User: The target is an HTH araC/xylS-type domain-containing protein from Paenibacillus: MNYSPNYLTKVFRKETGVNFSDYLSEYRMNMAKQWLLETDMKIFEIAEKLKYNTPANFIRYFRKLGGTTPGQYRDSFLKK

The starting binder is an antibody Fv: VH: EVQLQQSGPELVKPGASVKISCKASGYIFTRSRINWMKQSPEKSLEWIGEISPRSGKTTDNQKFKAKATLTVDKSSSTAYMQLKSLTSEDSAVYYCARDPLGYWGQGTSVTVSS VL: DIVLTQSPASLAVSLGQRATISCRASESSENVENMIMQWYQQKPGQPPKVLIYATDILHSGVPARFSGSGSGTDFSLNIHPVEEDDIAMYFCQQSSKNRATFGGGTKLEIK

In silico complex, binder last:
């Protein structure tokens, strides 16, 4: 049996109620946040491990979705 | 208010060793790696190496591997760089900086004179 | 190691005009794909201050008249309009494979 990526995406949405692309984006964001707070991984190491095309793209997407840069996010919990 | 406060200037004789400190404040010390740079009197910048405060592991520029030893003390949130067997070519300003390199210490001048 | 060559070494620009500083990475045996560039300003007696990180992202608090661009091996810093406070040394810096290298610097002066 041979399943196309488009078919698998549709099945995923039907079974879970979310788009696979959106699920992947949320997973990456949550992993990035976890590593930013729990490790000393560099921003570019996080971007590479999460398979972003470039560190700059990771930083832009992180800011777009989360409202802060990765570096700002890493620092934010000290001040609370 | 992230701050990296370095120890004061050093005037030393050839062959001596110095240990430069870099005290971090305003963030959680174990979340960022500490880098060390040398700036020669002609203002070129060279990366010496990096240390993880979390693990103590280093990544060294091979050029400086025999010259510089990087350590940390987690309890005091302080990074150290020891420079040994000093010569006049080691006279420079040395900086610590937090990764990413947006926060730098004020610099430590090392002058090696005979 | 990746060698960064800045040009020009010295630049004189009239107030209100554009300054452009170039940084070119060597095409050595090291992989330069996904290279990102940082830009620093340094005034006498002070540590470097970051202006641009990740090639084109302005650091918090840096005026919008600073901008960065580039990809591959060719990167630039633009300052427009140039102001008197911009008299300084400027450096590019890259960090690939856990190893940082710096450009030789560019001195900006007001003509």
């Amino acid at each position: 049996m041979n399943y196309s990526p488009n078919y698998l995406t549709k099945v995923f949405r039907k079974e879970t109620g979310v788009n696979f692309s959106d699920y992947l984006s949320e997973y990456r964001m949550n992993m990035a946040k976890q590593w930013l707070l729990e490790t000393d991984m560099k921003i570019f190491e996080i971007a590479e491990k999460l398979k972003y095309n470039t560190p700059a793209n990771f930083i832009r997407y992180f800011r777009k979705l989360g409202g802060t840069t990765p570096g700002q996010y890493r620092d934010s919990f000290l001040k609370k | 208010e992230v701050q990296l406060q370095q120890s004061g200037p050093e005037l030393v004789k050839p062959g001596a060793s110095v240990k430069i400190s870099c005290k971090a404040s305003g963030y959680i010390f174990t979340r960022s790696r500490i880098n060390w740079m040398k700036q020669s009197p002609e203002k070129s910048l060279e990366w010496i190496g990096e240390i993880s405060p979390r693990s103590g592991k280093t990544t060294d520029n091979q050029k400086f591997k025999a010259k510089a030893t990087l350590t940390v003390d987690k309890s005091s949130s302080t990074a150290y760089m020891q420079l040994k067997s000093l010569t006049s070519e080691d006279s420079a300003v040395y900086y610590c900086a937090r990764d990413p390199l947006g926060y730098w210490g004020q610099g430590t001048s090392v002058t090696v004179s005979s | 190691d990746i060698v960064l060559t800045q040009s020009p070494a010295s630049l004189a620009v009239s107030l209100g005009q554009r300054a452009t500083i170039s940084c070119r990475a060597s095409e050595s045996s090291e992989n330069v794909e996904n290279m990102i560039m940082q830009w620093y300003q340094q005034k006498p007696g002070q540590p470097p201050k970051v202006l641009i990180y990740a090639t084109d992202i302005l650091h918090s608090g840096v005026p919008a008249r600073f901008s960065g661009s580039g990809s591959g091996t060719d990167f630039s810093l633009n300052i427009h309009p140039v102001e008197e406070d911009d008299i300084a040394m400027y450096f590019c810096q890259q960090s690939s494979k856990n190893r940082a290298t710096f450009g030789g610097g560019t001195k900006l002066e007001i003509k």

Where do they meet?

Reply: On a patch of helices and loops. Every structure here is modeled, and every outcome is predicted rather than measured. H: and L: mark the binder's heavy and light chains, target residues have no prefix, and numbering runs sequentially along each chain.

H:Arg31 hydrogen-bonds to the backbone of Leu37 and Arg74, and H:Arg98 pairs with Asp75. H:Arg33, H:Glu50 and H:Ser52 meet the loop carrying Asp40 and Lys42. The light chain covers Pro55, Ile59 and Arg60.

User: Is binding stronger or weaker with H:Arg33His and L:Glu33Arg?

Reply: Stronger, by prediction, so this mutant becomes the parent for further mutations. In CDR-H1, histidine gives up arginine's salt bridges to Asp40 and Glu45 but still hydrogen-bonds to Asp40 and lies against Lys42, plausibly with less repulsion. L:Arg33 in CDR-L1 gains contact with Thr54. Either mutation could be responsible.

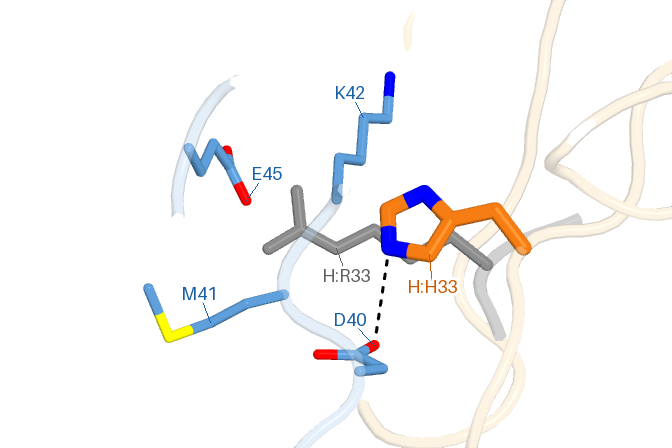
H:Arg33His is shown with the old side chain gray, the new one orange, and target residues Asp40, Lys42 and Glu45 blue. Dashes in these pictures mark polar contacts in a single prediction; a bond that most other predictions lack is treated as absent in the text.

User: Tell me if H:Thr30Arg with H:Arg31Phe compromises binding.

Reply: Yes, predicted binding is severely compromised, and the parent stays. In CDR-H1, either residue at H:30 only grazes Asp40. H:Phe31 rests against Leu78 but loses arginine's hydrogen bonds to Leu37 and Arg74. That is the likelier cause, since a phenyl ring has no donors for backbone carbonyls.

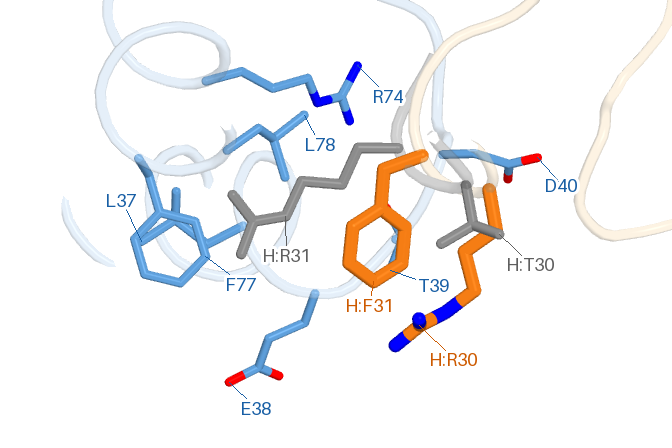
H:Thr30Arg and H:Arg31Phe are shown with Leu37, Asp40, Arg74 and Leu78.

User: Do H:His33Gln and H:Arg54Ile improve recognition of the target?

Reply: No, predicted recognition worsens, and neither is kept. H:Gln33 still touches Asp40 but loses the hydrogen bond and the Lys42 contact. In CDR-H2, H:Ile54 lies against Thr39 and Asp40 but cannot replace arginine's bond to the Glu38 backbone. Light-chain packing also thins, although L:Asn98 gains a bond to Lys42. This loop may prefer the parent's polar partners.

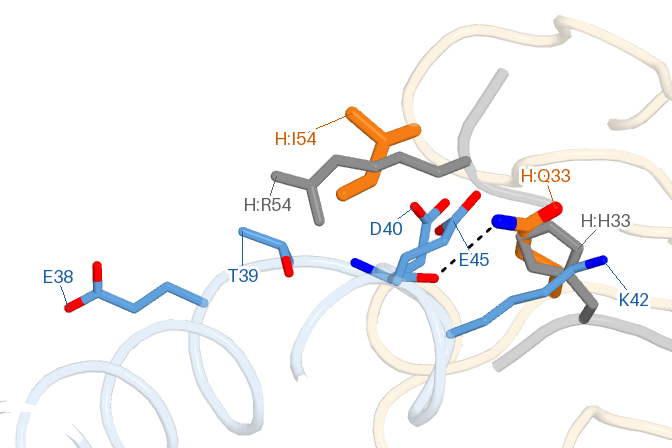
H:His33Gln and H:Arg54Ile are shown with Glu38, Thr39, Asp40 and Lys42.

User: Summarise the binding consequence of H:Arg31Glu with L:Ile36Tyr.

Reply: Greatly reduced predicted binding, so the parent stands. The mutant has no reliable placement, leaving its contacts unknown. Glutamate cannot donate arginine's hydrogen bonds, and tyrosine might crowd the spot where L:Ile36 of CDR-L1 meets Pro55 and Ile59.

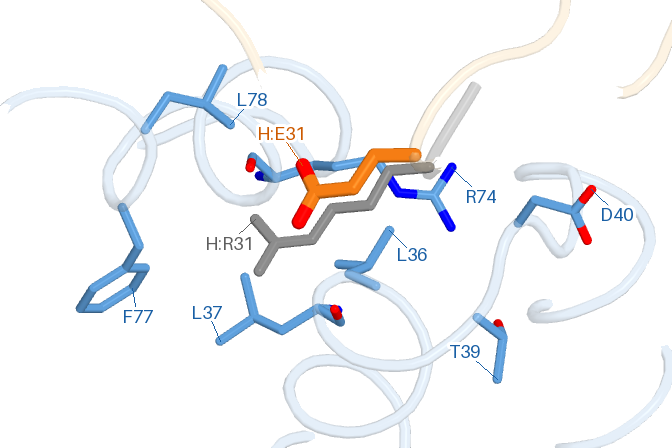
H:Arg31Glu is laid onto the parent's pose beside Leu37, Arg74 and Phe77.

User: Hypothetically, would H:Arg31Ile and L:Val32Pro make binding worse or better?

Reply: Much worse, by prediction, and both are dropped. No dependable binding arrangement emerges. L:Val32 has no stable target contact in the parent, so suspicion falls on losing the H:Arg31 bonds, though proline could also distort CDR-L1.

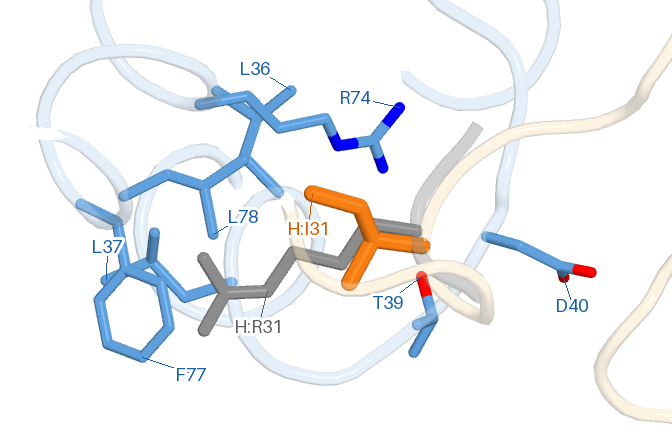
H:Arg31Ile is shown with Leu37, Arg74 and Leu78.

User: Pick the word for binding with H:Arg31Asn and H:Arg54Leu: stronger or weaker?

Reply: Weaker, by a wide predicted margin, so the parent is unchanged. How this mutant sits is uncertain. Both arginines bond to target backbone in the parent; asparagine is polar but perhaps too short, and leucine's side chain cannot hydrogen-bond.

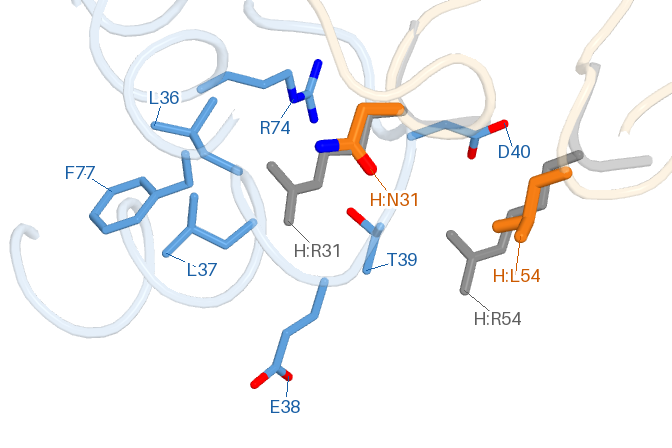
H:Arg31Asn and H:Arg54Leu are shown with Leu37, Glu38, Asp40 and Arg74.

User: Tell me if H:Leu101Glu with L:Asp56Glu compromises binding.

Reply: It doesn't; predicted binding strengthens, and this mutant becomes the parent. Neither old residue holds a steady contact in the previous parent. Now H:Glu101 in CDR-H3 hydrogen-bonds to Thr69, while L:Glu56 in CDR-L2 touches Ala56 and forms a salt bridge with Arg60, perhaps helped by its extra methylene. Nearby packing shifts, with gains and losses, and neither mutation can take sole credit.

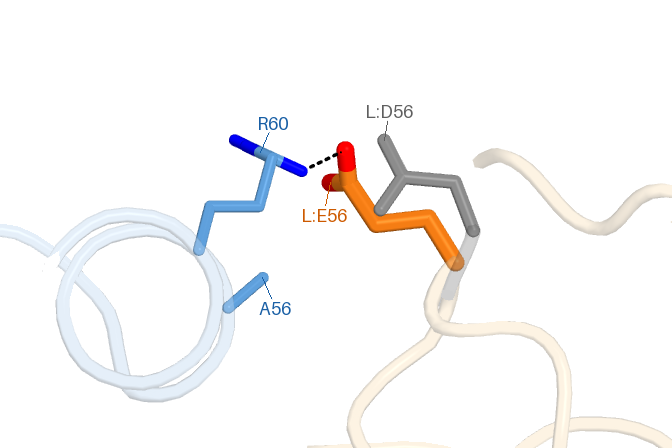
L:Asp56Glu is shown with Ala56 and Arg60, with the old binder laid onto the new pose.

User: Do L:Met35Ile and L:His59Asn confer improved recognition?

Reply: Yes, predicted recognition improves, and both join the parent. These positions, in CDR-L1 and CDR-L2 respectively, make no lasting target contact before or after, so contacts do not explain the gain.

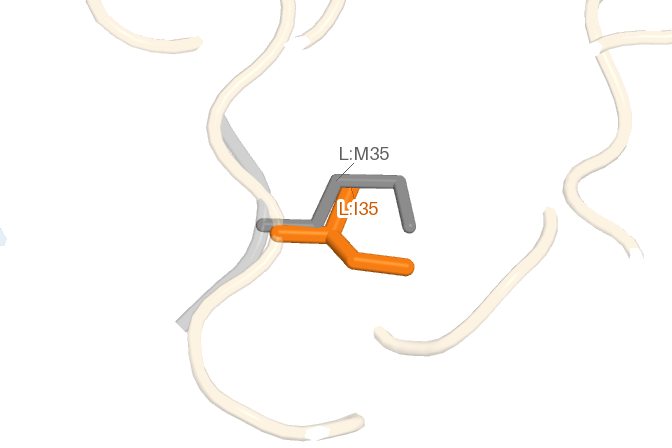
L:Met35Ile is shown with no target residue close enough to draw.

User: Summarise what H:Glu50Asp and L:Tyr53Arg do to binding.

Reply: Sharply reduced binding is predicted, and neither carries forward. H:Asp50 in CDR-H2 keeps the salt bridge to Lys42. Framework residue L:Tyr53 lies against Ile59, whereas arginine finds no stable partner. Losing that aromatic cover over a hydrophobic side chain may be the cost, although contacts also rearrange elsewhere on both chains.

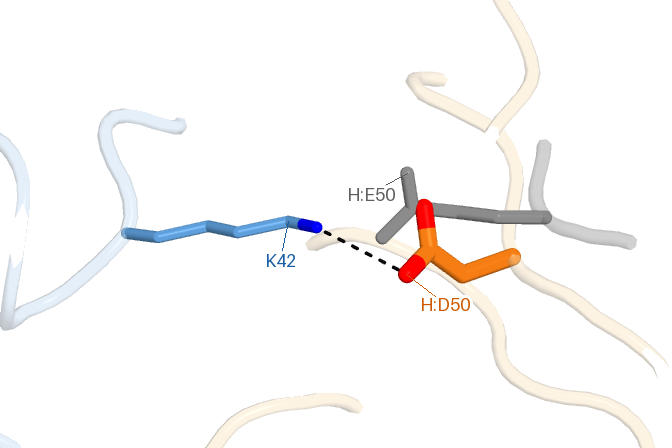
H:Glu50Asp is shown with Lys42.

User: Would H:Arg98Leu and L:Asn34Ile make this binder worse or better?

Reply: Far worse in the prediction, so the parent remains. The mutant cannot be placed with confidence. Leucine lacks the charge that pairs H:Arg98 of CDR-H3 with Asp75, while L:Asn34 in CDR-L1 has no regular contact to lose. The missing salt bridge is the likelier explanation.

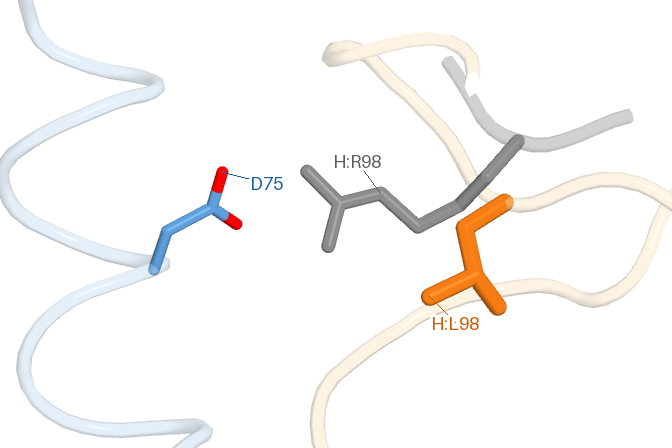
H:Arg98Leu is shown with Asp75.

User: Is binding stronger or weaker with H:Pro100Ala and H:Tyr103Ile?

Reply: Neither; it is predicted to be about equal, and the parent is retained. In CDR-H3, alanine only brushes Ile43, where proline sits snugly, and H:Ile103 loses tyrosine's faint touch on Asp75. The bond from L:Asn98 to Lys42 also disappears, suggesting these contacts contribute little.

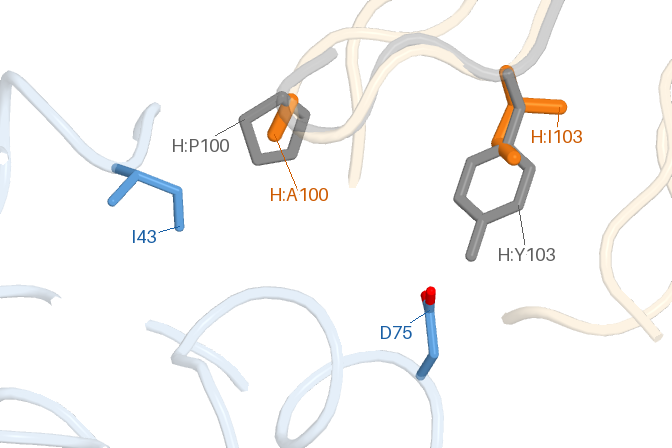
H:Pro100Ala and H:Tyr103Ile are shown with Ile43 and Asp75.

User: Tell me if H:Arg31Ile with H:His33Tyr compromises binding.

Reply: Yes, modeled binding suffers badly, and the mutant is set aside. H:Tyr33 preserves histidine's packing against Asp40 and Lys42. H:Ile31 still touches Arg74 but lacks the parent's bonds to the backbone of Leu37, Arg74 and Phe77. Nonpolar contact seems a poor substitute for them.

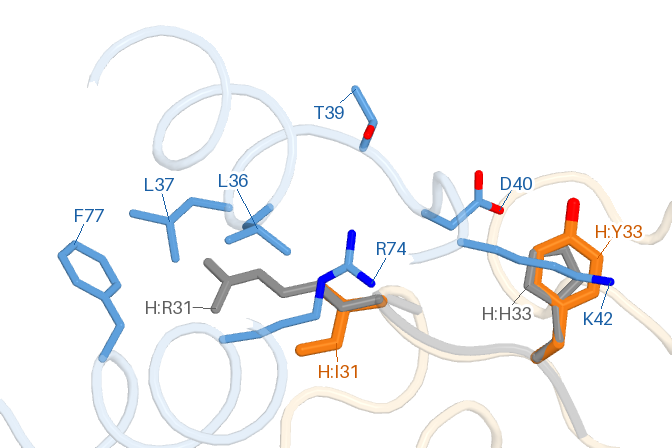
H:Arg31Ile and H:His33Tyr are shown with Leu37, Asp40, Lys42, Arg74 and Phe77.

User: Do H:Arg31Ile and L:Glu56Asp improve recognition?

Reply: No, predicted recognition is far poorer, and the parent stays. With no trustworthy arrangement, new contacts cannot be read. Shortening L:Glu56 may weaken its pairing with Arg60, but every mutant lacking H:Arg31 fares badly whatever accompanies it, which points toward that arginine.

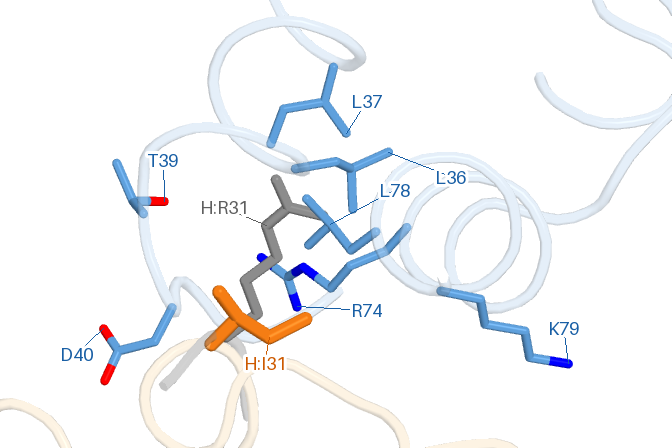
H:Arg31Ile is shown with Leu37, Arg74, Leu78 and Lys79.

User: Summarise the binding consequence of L:Ala54Trp with L:Leu58Phe.

Reply: Reduced predicted binding, so neither CDR-L2 mutation is kept. Alanine hardly reaches the target, whereas tryptophan contacts Ile43, Ile59, Thr69, Pro70 and Gly71. However, H:Glu101 loses Thr69, L:Ile36 loses Phe44 and L:Tyr53 loses Ile59, so the large ring may displace useful contacts. L:Phe58 also gives up leucine's marginal touch on Arg63.

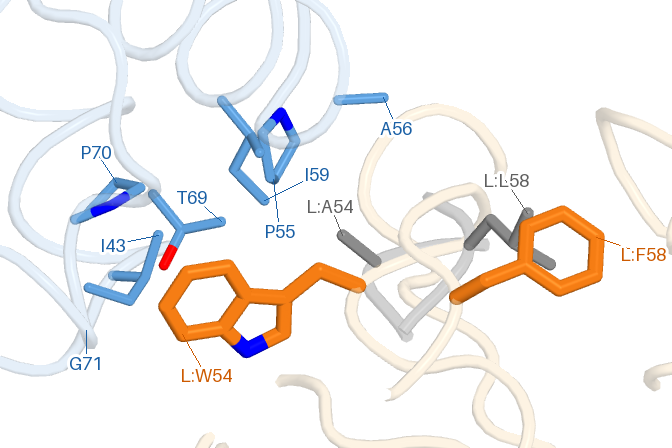
L:Ala54Trp and L:Leu58Phe are shown with Ile43, Ile59, Thr69, Pro70 and Gly71.

User: Hypothetically, would H:Ile28Phe and H:Arg54Tyr make binding worse or better?

Reply: Worse, as modeled, and the parent holds. In CDR-H1, H:Ile28 spans Leu78, Lys79 and Lys80, but phenylalanine meets only Leu78. H:Tyr54 stays against Asp40 without bonding to Glu38. H:Arg31 also loses its bonds to the Arg74 and Phe77 backbone, so some harm may be indirect.

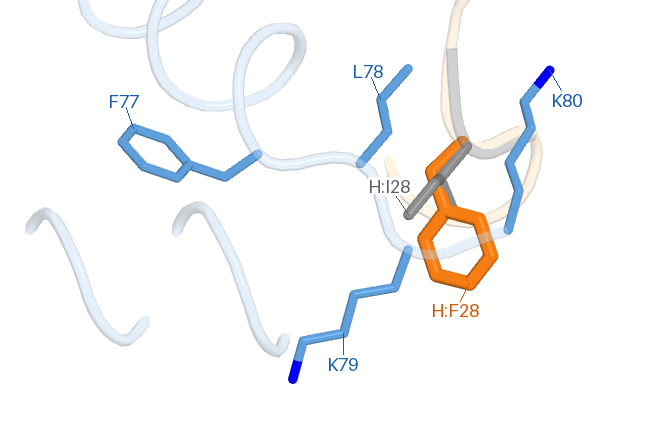
H:Ile28Phe is shown with Phe77, Leu78, Lys79 and Lys80.

User: Which design is best overall?

Reply: The parent carrying H:Arg33His, H:Leu101Glu, L:Glu33Arg, L:Met35Ile, L:Asp56Glu and L:His59Asn. Its predicted binding is far better than the starting binder's, with moderate confidence in the modeled interface.

Its sequence is: VH: EVQLQQSGPELVKPGASVKISCKASGYIFTRSHINWMKQSPEKSLEWIGEISPRSGKTTDNQKFKAKATLTVDKSSSTAYMQLKSLTSEDSAVYYCARDPEGYWGQGTSVTVSS VL: DIVLTQSPASLAVSLGQRATISCRASESSENVRNIIMQWYQQKPGQPPKVLIYATEILNSGVPARFSGSGSGTDFSLNIHPVEEDDIAMYFCQQSSKNRATFGGGTKLEIK

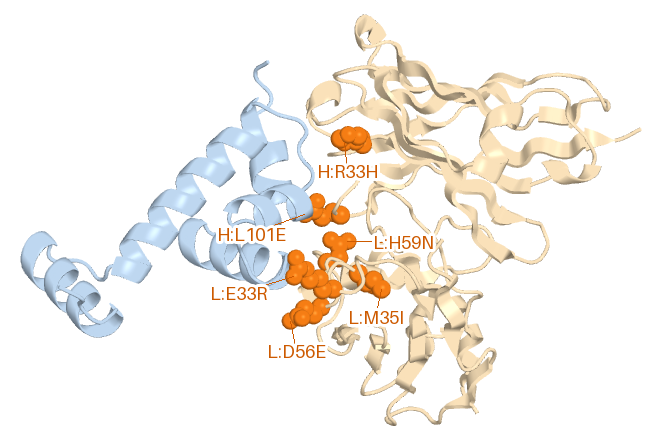
The whole final complex is shown with the target pale blue, the binder pale orange and side chains that differ from the start as orange spheres.

User: What does this target want from a binder?

Reply: The mutations come in pairs, so individual roles are inferred. The predictions most consistently favor arginine at H:31, a long hydrogen-bond donor reaching the backbone of Leu37, Arg74 and Phe77. They also favor arginine at H:54 for the Glu38 backbone and at H:98 for Asp75, but histidine at H:33, beside positively charged Lys42.

Glutamates suit H:101 near Thr69 and L:56 near Arg60, while H:Glu50 pairs with Lys42. The favored packing comes from H:Ile28 on the target's tail, L:Ile36 on Phe44 and Pro55, and L:Tyr53 and L:Ile57 on Ile59. H:100 and H:103 appear more tolerant.

The predictions disfavor replacing the arginines at H:31, H:54 and H:98, trading the L:Tyr53 ring for a positive charge, and adding bulk at L:54 or H:28 at the expense of neighboring contacts.